# Mutating an antibody against a Pseudomonas LysR regulator

The target was a LysR family transcriptional regulator from Pseudomonas, possibly just one domain of it.

Target sequence: MKAPNATLDQWRTLYAVIEHGSLEKAADALYRSQSAVSYTLSRLQSQLGVSLLRKSGRRTVLTEAGWPCCPTRTS

Starting antibody Fv, numbered sequentially along each chain: VH: EVQLVQSGAEVKKPGESLKISCKGSGYDFDYFSIGWVRQMPGKGLEWMGIIFGVLGETRYSPSFQGQVTISADKSISTAYLQWSSLKASDTAMYYCARLNDDYEAYDFWGQGTLVTVSS VL: DIVMTQSPDSLAVSLGERATINCKSSQSVFFSNNKKNYLAWYQQKPGQPPKLLIYWASTRASGVPDRFSGSGSGTDFTLTISSLQAEDVAVYYCQQSGGKPHTFGQGTKVEIK

Structure prediction before any mutation:
């Protein structure tokens, strides 16, 4: 796994998806297309060799493998 | 040598189910979205919907929502378009196309699958 | 839905003359953050799948001849073929990807006069 090679843009994109709960809402917040968000996260997952995202009901959330990459916001 | 190769022509009766395929090669299939476009005989292009790579999330045109299912099998780099019950009005050419994530245009297209639905 | 309206529906142009196709969107497809218009043009020859000609309103796709150019911004766009060749006989479509669904114009048939 090559986590140090992931770009700030890739992590920012992941964070936006977790914050907003969907690729579409994250894309809106980032002023990007949903396909660009999907591409970015697919590439990030390939570089890390793990799936970072899953659906939980209607929300998109981190997998257990994704936990260390993104701090949980409690406040 | 990006290629999208679609399954062959289909002749079906109303009420039958159908699943047509679009296999991508020459690129990292999982990174790109695949759109589906209908072209009725002698008519223009109609965007049906899209499947995104990261979660297999789909989005449909309102005209096609509930009428078809778009899916993919990443293990064989293949996207699918599926009907549970065909109608005669489904007679058309169906294209798959790869969406470029940067400029948001369909840069590579399959050869098309002709679907004929008649009694 | 963003409605894309092309004009004319068909045109006949003499070989070597200029062909001009207009496309209007019902909403702006210009995004000020990256300064791009999410507008593409496709060429479809008889019996063939569509082929991408122009993306971002004015950028030619790889391998597309210089005689094809796109212009416009926001809601009004133009495809120009500066010197029509025999192989340019086709139907041309504009398409927006600024919103979902990704809608196409109704198409413009270009023929040799």
């Amino acid at each position: 796994m090559k986590a140090p090679n992931a770009t700030l843009d890739q992590w920012r994109t992941l964070y936006a998806v977790i914050e907003h709960g969907s690729l579409e809402k994250a894309a809106d917040a980032l002023y990007r297309s949903q396909s660009a968000v999907s591409y970015t996260l697919s590439r990030l997952q390939s570089q890390l060799g793990v799936s970072l995202l899953r659906k939980s009901g209607r929300r998109t959330v981190l997998t257990e493998a994704g936990w260390p990459c993104c701090p949980t916001r409690t406040s | 040598e990006v290629q999208l190769v679609q399954s062959g022509a289909e002749v079906k009766k109303p009420g039958e189910s159908l699943k047509i395929s679009c296999k991508g090669s020459g690129y990292d299939f999982d990174y790109f979205s695949i759109g589906w476009v209908r072209q009725m005989p002698g008519k223009g292009l109609e965007w049906m919907g899209i499947i995104f790579g990261v979660l297999g999330e789909t989005r449909y045109s309102p005209s096609f929502q509930g009428q078809v299912t778009i899916s993919a099998d990443k293990s064989i780099s293949t996207a699918y378009l599926q009907w549970s019950s065909l109608k005669a009005s489904d007679t058309a050419m169906y294209y798959c196309a790869r969406l470029n994530d940067d400029y948001e245009a369909y840069d590579f297209w399959g050869q098309g699958t002709l679907v004929t639905v008649s009694s | 839905d963003i409605v894309m309206t092309q004009s004319p529906d068909s045109l006949a142009v003499s070989l070597g003359e200029r062909a001009t196709i207009n496309c209007k969107s019902s909403q702006s497809v210009f995004f000020s953050n990256n300064k791009k218009n999410y507008l593409a043009w496709y060429q479809q020859k008889p019996g063939q799948p569509p082929k991408l000609l122009i993306y971002w309103a004015s950028t030619r796709a790889s391998g597309v001849p210089d005689r094809f150019s796109g212009s416009g911004s926001g809601t009004d766009f133009t495809l120009t073929i500066s010197s029509l060749q025999a192989e340019d006989v086709a139907v041309y479509y504009c398409q927006q990807s600024g919103g979902k669904p990704h809608t196409f114009g109704q198409g413009t048939k270009v023929e040799i006069k």

Every structure and binding outcome here was computed, and none was measured.

1. The first mutant combined heavy-chain D30L, Y31S and E57Y. In silico, its affinity fell far below that of the starting design. Heavy-chain Y31 had rested against target Y39, S42, R43 and S46, hydrogen bonding to S46. Heavy-chain D30 had bonded to target S42 through its backbone, and heavy-chain E57 to target Q34. Serine is too small to cover a tyrosine's surface, which may have mattered, but the mutant could not be placed reliably and no one mutation could be blamed.

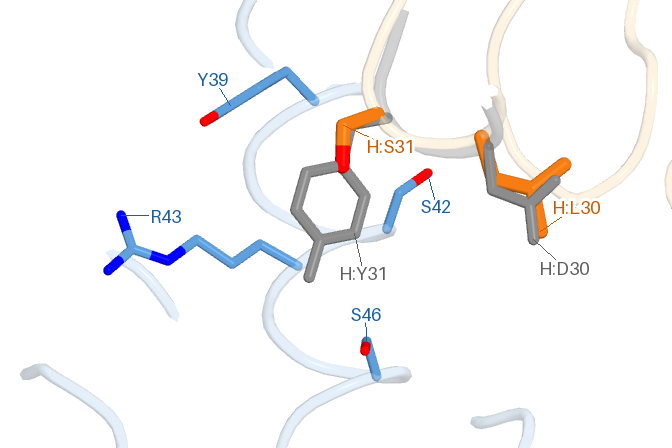
Heavy-chain Y31S and D30L, overlaid on the earlier pose near target Y39, S42, R43 and S46, with old side chains in gray, new ones in orange and target residues in blue. Each close-up shows one of several predicted models, with close polar atoms joined by dashes; the text counts only contacts that most of the models share.

2. Heavy-chain S33N: a much worse binder, by prediction. This CDR-H1 serine had only grazed target S35, yet with asparagine in its place the model found no convincing binding mode. So light a contact did not explain the loss, though there may have been little room for a larger side chain.

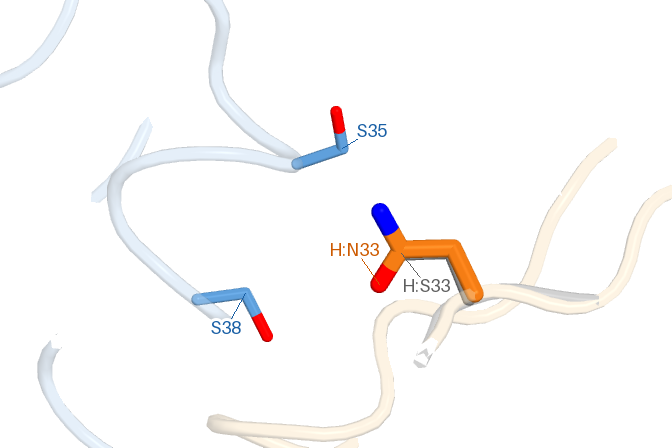
Heavy-chain S33N, overlaid on the earlier pose beside target S35 and S38.

3. With heavy-chain D28R, Y31D and V54I, the predicted grip on the target was tighter than before. Heavy-chain D31 gave up the tyrosine's reach to target S46 but stayed against Y39, hydrogen bonded to S42 and formed a salt bridge with R43. Heavy-chain R28 also bonded to target S42, where the aspartate had made no lasting contact, although it brought a positive charge close to R43. Heavy-chain I54 kept the valine's place against target L23, S38 and L41, retaining the backbone bond to S38 but not to S42. Elsewhere, heavy-chain E57 gained a salt bridge with target K55. Better charge pairing was a plausible reason for the gain, and all three mutations entered the working design.

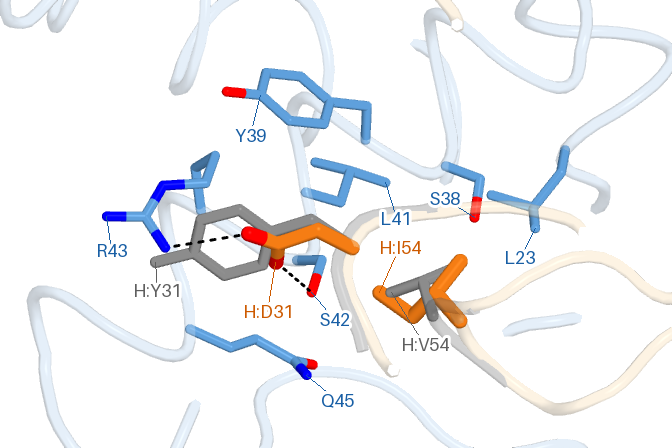
Heavy-chain V54I and Y31D with target L23, S38, Y39, L41, S42, R43 and Q45.

4. The binder with heavy-chain I54V, E57D and L99A was predicted to underperform the working design by a wide margin. Each mutation shortened a side chain. Heavy-chain I54 had sat against target L23, S38 and L41, heavy-chain E57 had reached target Q34 and K55, and heavy-chain L99 had brushed target S35. Trimming all three may have removed too much support, but no dependable structure emerged to show which mattered.

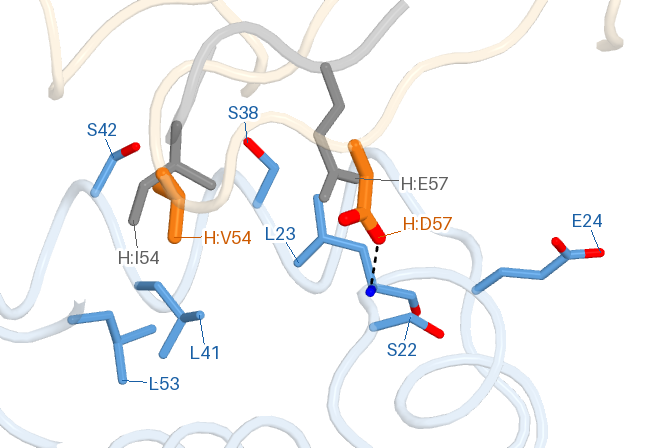
Heavy-chain I54V and E57D with target L23, E24, S38, L41, S42 and L53.

5. The heavy-chain L55I form gripped the target far less tightly in the model. The leucine, in CDR-H2, had lain against target strand residues L53 and R54, whereas isoleucine met L53, K55 and T60. Neighboring CDR-H2 residues gained contacts, but heavy-chain F32 lost target Y39, heavy-chain E104 stopped packing against target S33, and light-chain N33 lost target Y31. Isoleucine branches closer to the backbone than leucine does, and that difference may have tilted the antibody away from its other footholds.

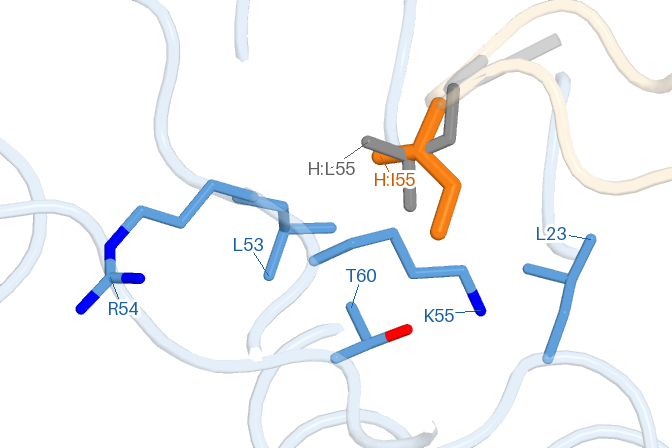
Heavy-chain L55I with target L23, L53, R54, K55 and T60.

6. Heavy-chain R28K with D31N was flagged as probably much looser than the working design, and its position on the target was uncertain. Both old side chains had hydrogen bonded to target S42, and heavy-chain D31 had paired with target R43. Asparagine has nearly the shape of aspartate but no charge, so losing that salt bridge was a reasonable suspect. The lysine could also have contributed.

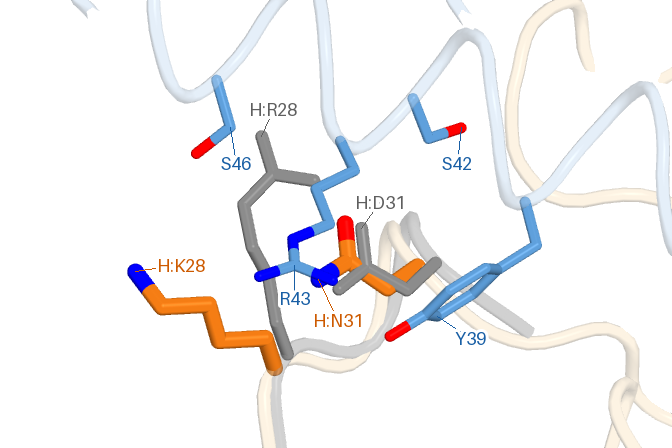
Heavy-chain D31N and R28K with target Y39, S42, R43 and S46.

7. In silico, the affinity of heavy-chain E104G declined sharply relative to the working design. This CDR-H3 glutamate had accepted hydrogen bonds from target S33 and S35. Glycine, with no side chain, made no lasting contact, and the antibody settled into a different pose. The glutamate appeared to help fix the binder's orientation, although glycine may also have loosened the loop.

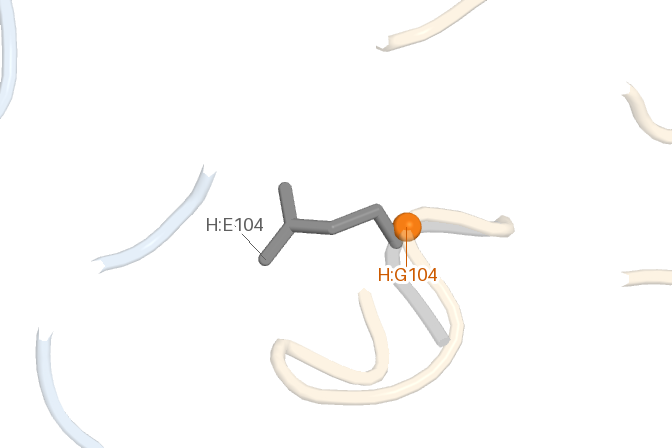
Heavy-chain E104G, with the old binder overlaid on the new pose and no target residue close enough to draw.

8. Heavy-chain F52Y: no real change in predicted binding. Both rings lay against target Q34 and S35, and the added hydroxyl found no bonding partner on the target. Light-chain K100 gained a salt bridge with target E24 and a hydrogen bond to Q34, without a net benefit. The working design kept its phenylalanine.

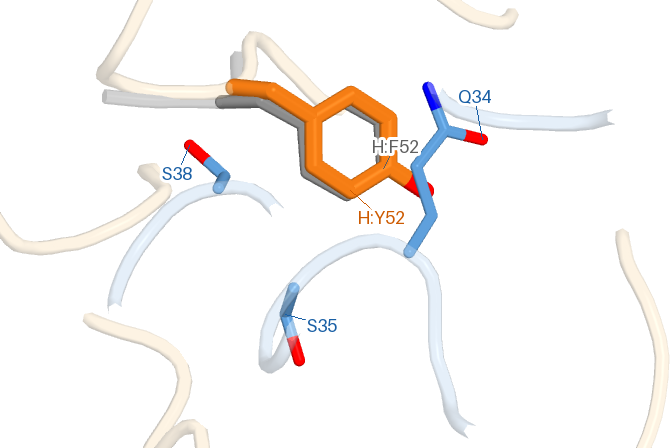
Heavy-chain F52Y with target Q34, S35 and S38.

9. With heavy-chain D101P, the modelled grip was tighter than before. The aspartate had leaned on target Y39 without forming a salt bridge, while proline contacted both Y39 and A36. A nonpolar ring probably suited this patch better than a charge did, and it may have stiffened CDR-H3 too. Among other shifts, heavy-chain L99 settled against target S35, heavy-chain L55 traded target R54 for L23, and light-chain K100 paired with target E24. The proline joined the working design.

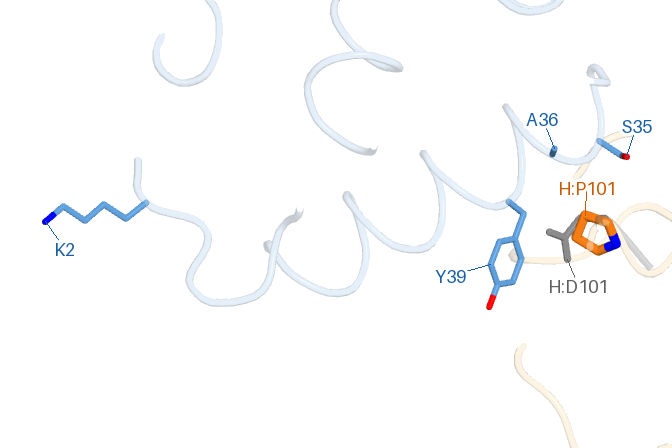
Heavy-chain D101P with target K2, S35, A36 and Y39.

10. The binder with heavy-chain S33F and G53L was computed to fall far short of the working design, and no trustworthy complex was found. Heavy-chain S33 had skimmed target S35, and heavy-chain G53 had bonded to target S38 through its backbone. Both small residues faced the same target helix, so bulky replacements probably prevented a close approach, though their effects could not be separated.

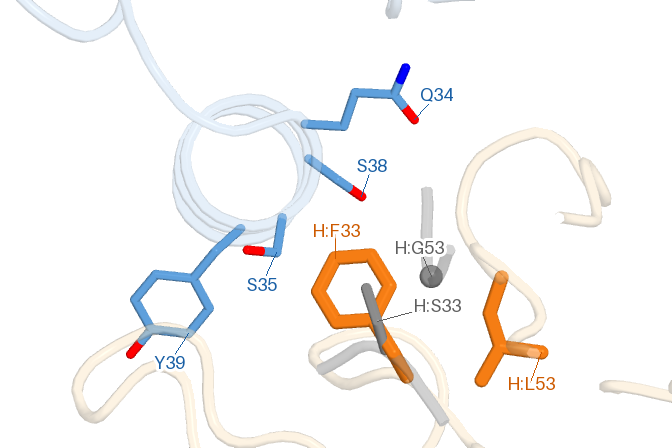
Heavy-chain S33F and G53L with target Q34, S35, S38 and Y39.

11. The form carrying heavy-chain I54V and R59I gripped the target about as tightly as the working design in the model. Valine lost the isoleucine's touch on target Q45 but kept L23, S38, L41 and S42, along with the backbone bond to S38. Heavy-chain I59 gave up the arginine's salt bridge with target E24 and only brushed Q34, while light-chain K100 gained a hydrogen bond to that glutamine. The arginine's bridge therefore seemed dispensable here. Neither mutation was kept.

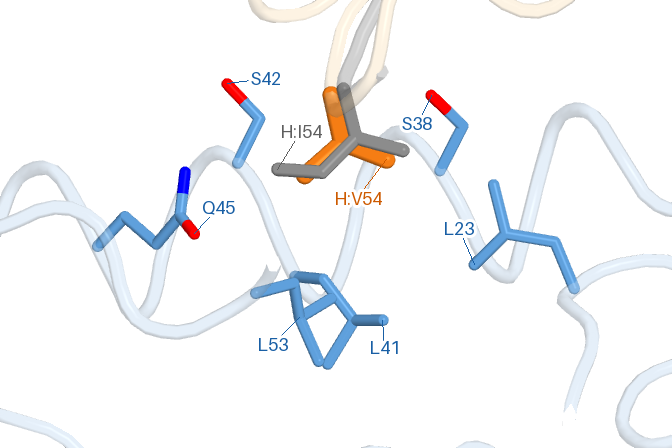
Heavy-chain I54V with target L23, S38, L41, S42, Q45 and L53.

12. Heavy-chain D30F, F32L and L55V together were flagged as probably looser than the working design. Heavy-chain F30 lacked the aspartate's backbone bond to target S42, while heavy-chain L32 still met target Y39. Heavy-chain V55 kept target L53 and T60 but no longer reached L23. Other CDR-H2 residues gained contacts around target L23 and E24, but heavy-chain R28 lost its bond to target S42 and heavy-chain P101 left target A36. This echoed the shift seen with isoleucine at position 55, although any of the three mutations could have been responsible.

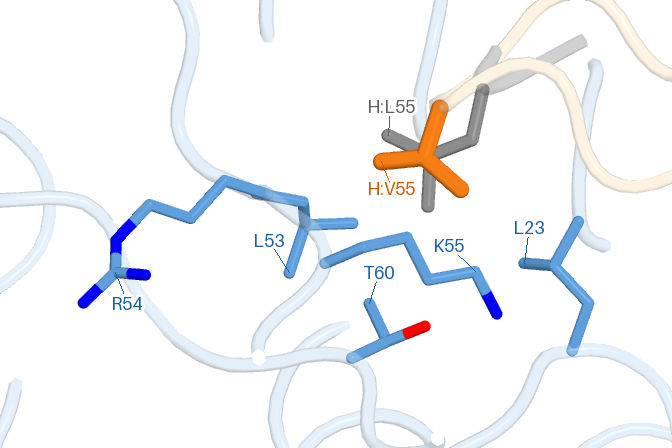
Heavy-chain L55V with target L23, L53, R54, K55 and T60.

13. In silico, heavy-chain E57D with L99N improved affinity over the working design. The shorter heavy-chain D57 let go of target L23 and Q34 but preserved the salt bridge with K55, and heavy-chain R59 took up a bond to target Q34. Heavy-chain N99 hydrogen bonded to target S35, which the leucine had merely pressed against. Heavy-chain S33 also bonded to S35, while heavy-chain E104 released it and heavy-chain R28 lost its bond to target S42. A polar partner plausibly suited the target serine, though the credit belonged to the pair, and both were carried forward. Since I54V and E57D had now each been tolerated, L99A became the likeliest culprit in mutant 4, albeit in a different background.

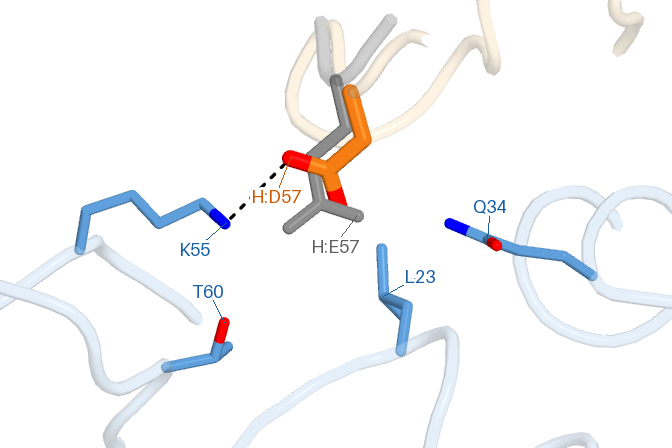
Heavy-chain E57D with target L23, Q34, K55 and T60.

14. Heavy-chain R59Y plus E104Y: a far worse predicted binder, with no reliable placement on the target. Heavy-chain R59 had engaged target E24 and Q34, and heavy-chain E104 had bonded to target S33. Earlier mutants had tolerated losing the arginine but not the glutamate, which pointed toward E104Y. A poor fit for tyrosine at position 59 remained possible.

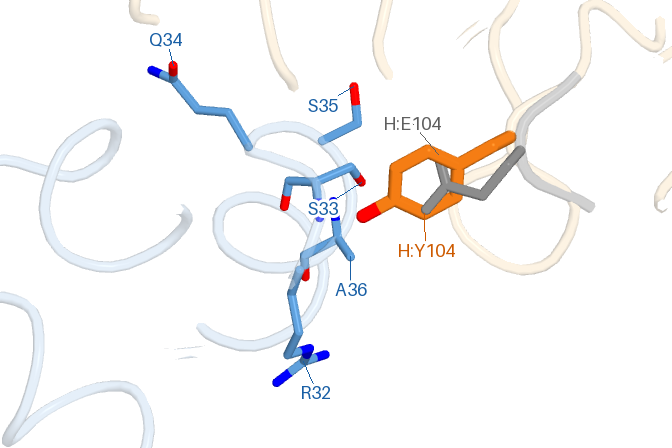
Heavy-chain E104Y, overlaid on the earlier pose near target R32, S33, Q34, S35 and A36.

15. With heavy-chain E104R alone, the expected grip was much looser than before, and the model again settled on no clear complex. Arginine could not accept the hydrogen bond from target S33, and its positive charge may have been unwelcome near target R32. Glycine, tyrosine and arginine all lack a carboxylate, suggesting that this group was what the site needed.

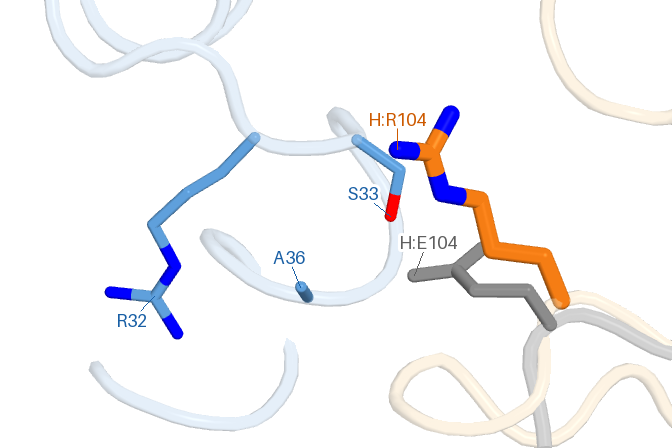
Heavy-chain E104R, overlaid on the earlier pose near target R32, S33 and A36.

16. The binder with heavy-chain D31Y, G53F and L55M was predicted to underperform the working design. Heavy-chain Y31 regained its broad contact and its bond to target S46, at the price of the R43 salt bridge and the S42 bond. Heavy-chain F53 lost the glycine's backbone bond to target S38 and only grazed that residue. Heavy-chain M55 added target R54 to the leucine's contacts with L53, K55 and T60. The extra packing apparently did not make up for the lost polar interactions.

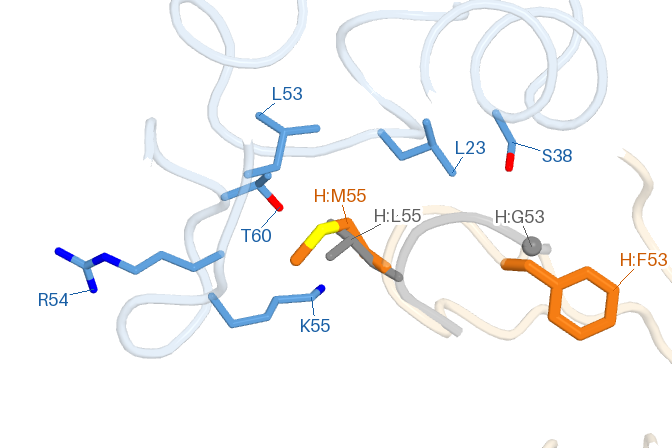
Heavy-chain L55M and G53F with target L23, S38, L53, R54, K55 and T60.

17. The heavy-chain S33T form gripped the target less tightly in the model. Threonine kept the hydrogen bond to target S35, while heavy-chain R28 regained target S42 and heavy-chain F52 met target S38, so the contacts did not explain the decline. As with asparagine and phenylalanine at position 33, crowding was a possible cause.

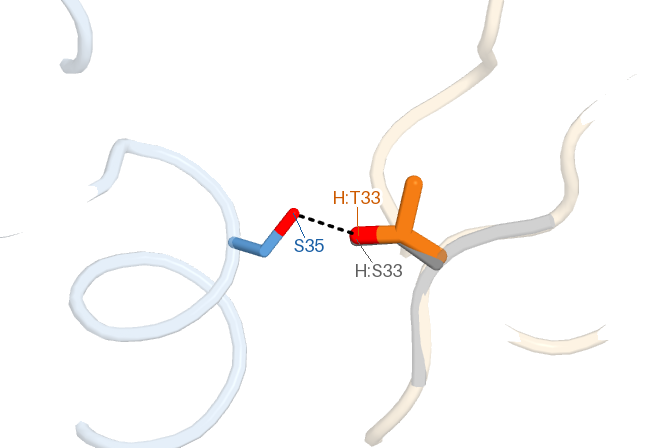
Heavy-chain S33T with target S35.

The best design overall was mutant 13, which carried heavy-chain D28R, Y31D, V54I, E57D, L99N and D101P on an unchanged light chain. It had a confidently modelled interface and was predicted to bind far better than the starting antibody.

Final sequence: VH: EVQLVQSGAEVKKPGESLKISCKGSGYRFDDFSIGWVRQMPGKGLEWMGIIFGILGDTRYSPSFQGQVTISADKSISTAYLQWSSLKASDTAMYYCARNNPDYEAYDFWGQGTLVTVSS VL: DIVMTQSPDSLAVSLGERATINCKSSQSVFFSNNKKNYLAWYQQKPGQPPKLLIYWASTRASGVPDRFSGSGSGTDFTLTISSLQAEDVAVYYCQQSGGKPHTFGQGTKVEIK

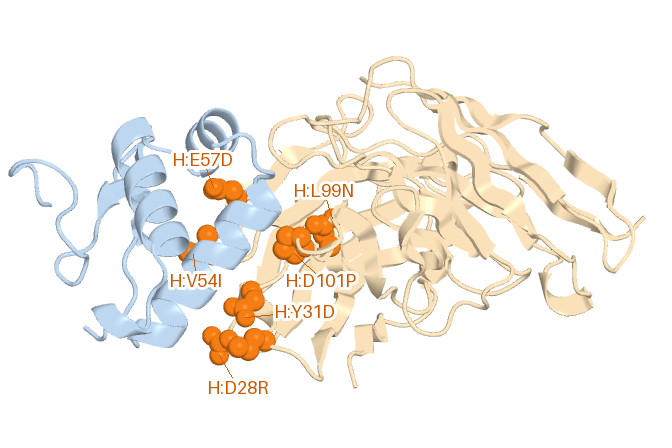
The whole final complex, with the target in pale blue, the binder in pale orange and side chains that differ from the start as orange spheres.

The predictions favored a close fit along the target helix from Q34 to S46. Around target S33 and S35, that meant a carboxylate at heavy-chain 104, a small serine at heavy-chain 33 and, as part of a pair of mutations, asparagine at heavy-chain 99. Target A36 and Y39 suited proline at heavy-chain 101, with heavy-chain F32 also against Y39. Glycine at heavy-chain 53 appeared to keep the backbone within bonding distance of target S38.

Beside these, the favored design placed isoleucine at heavy-chain 54 against target L23 and L41, and leucine at heavy-chain 55 against target L53 and T60. Acids at heavy-chain 31 and 57 answered target R43 and K55, although neither was tested alone. Light-chain N33 met target Y31, and light-chain K100 paired with target E24 and D28. There seemed to be latitude for tyrosine at heavy-chain 52, valine at 54 and isoleucine at 59. The predictions argued against enlarging heavy-chain 33 or 53, branching near the backbone at 55, and removing the negative charge at 104 or, less certainly, at 31.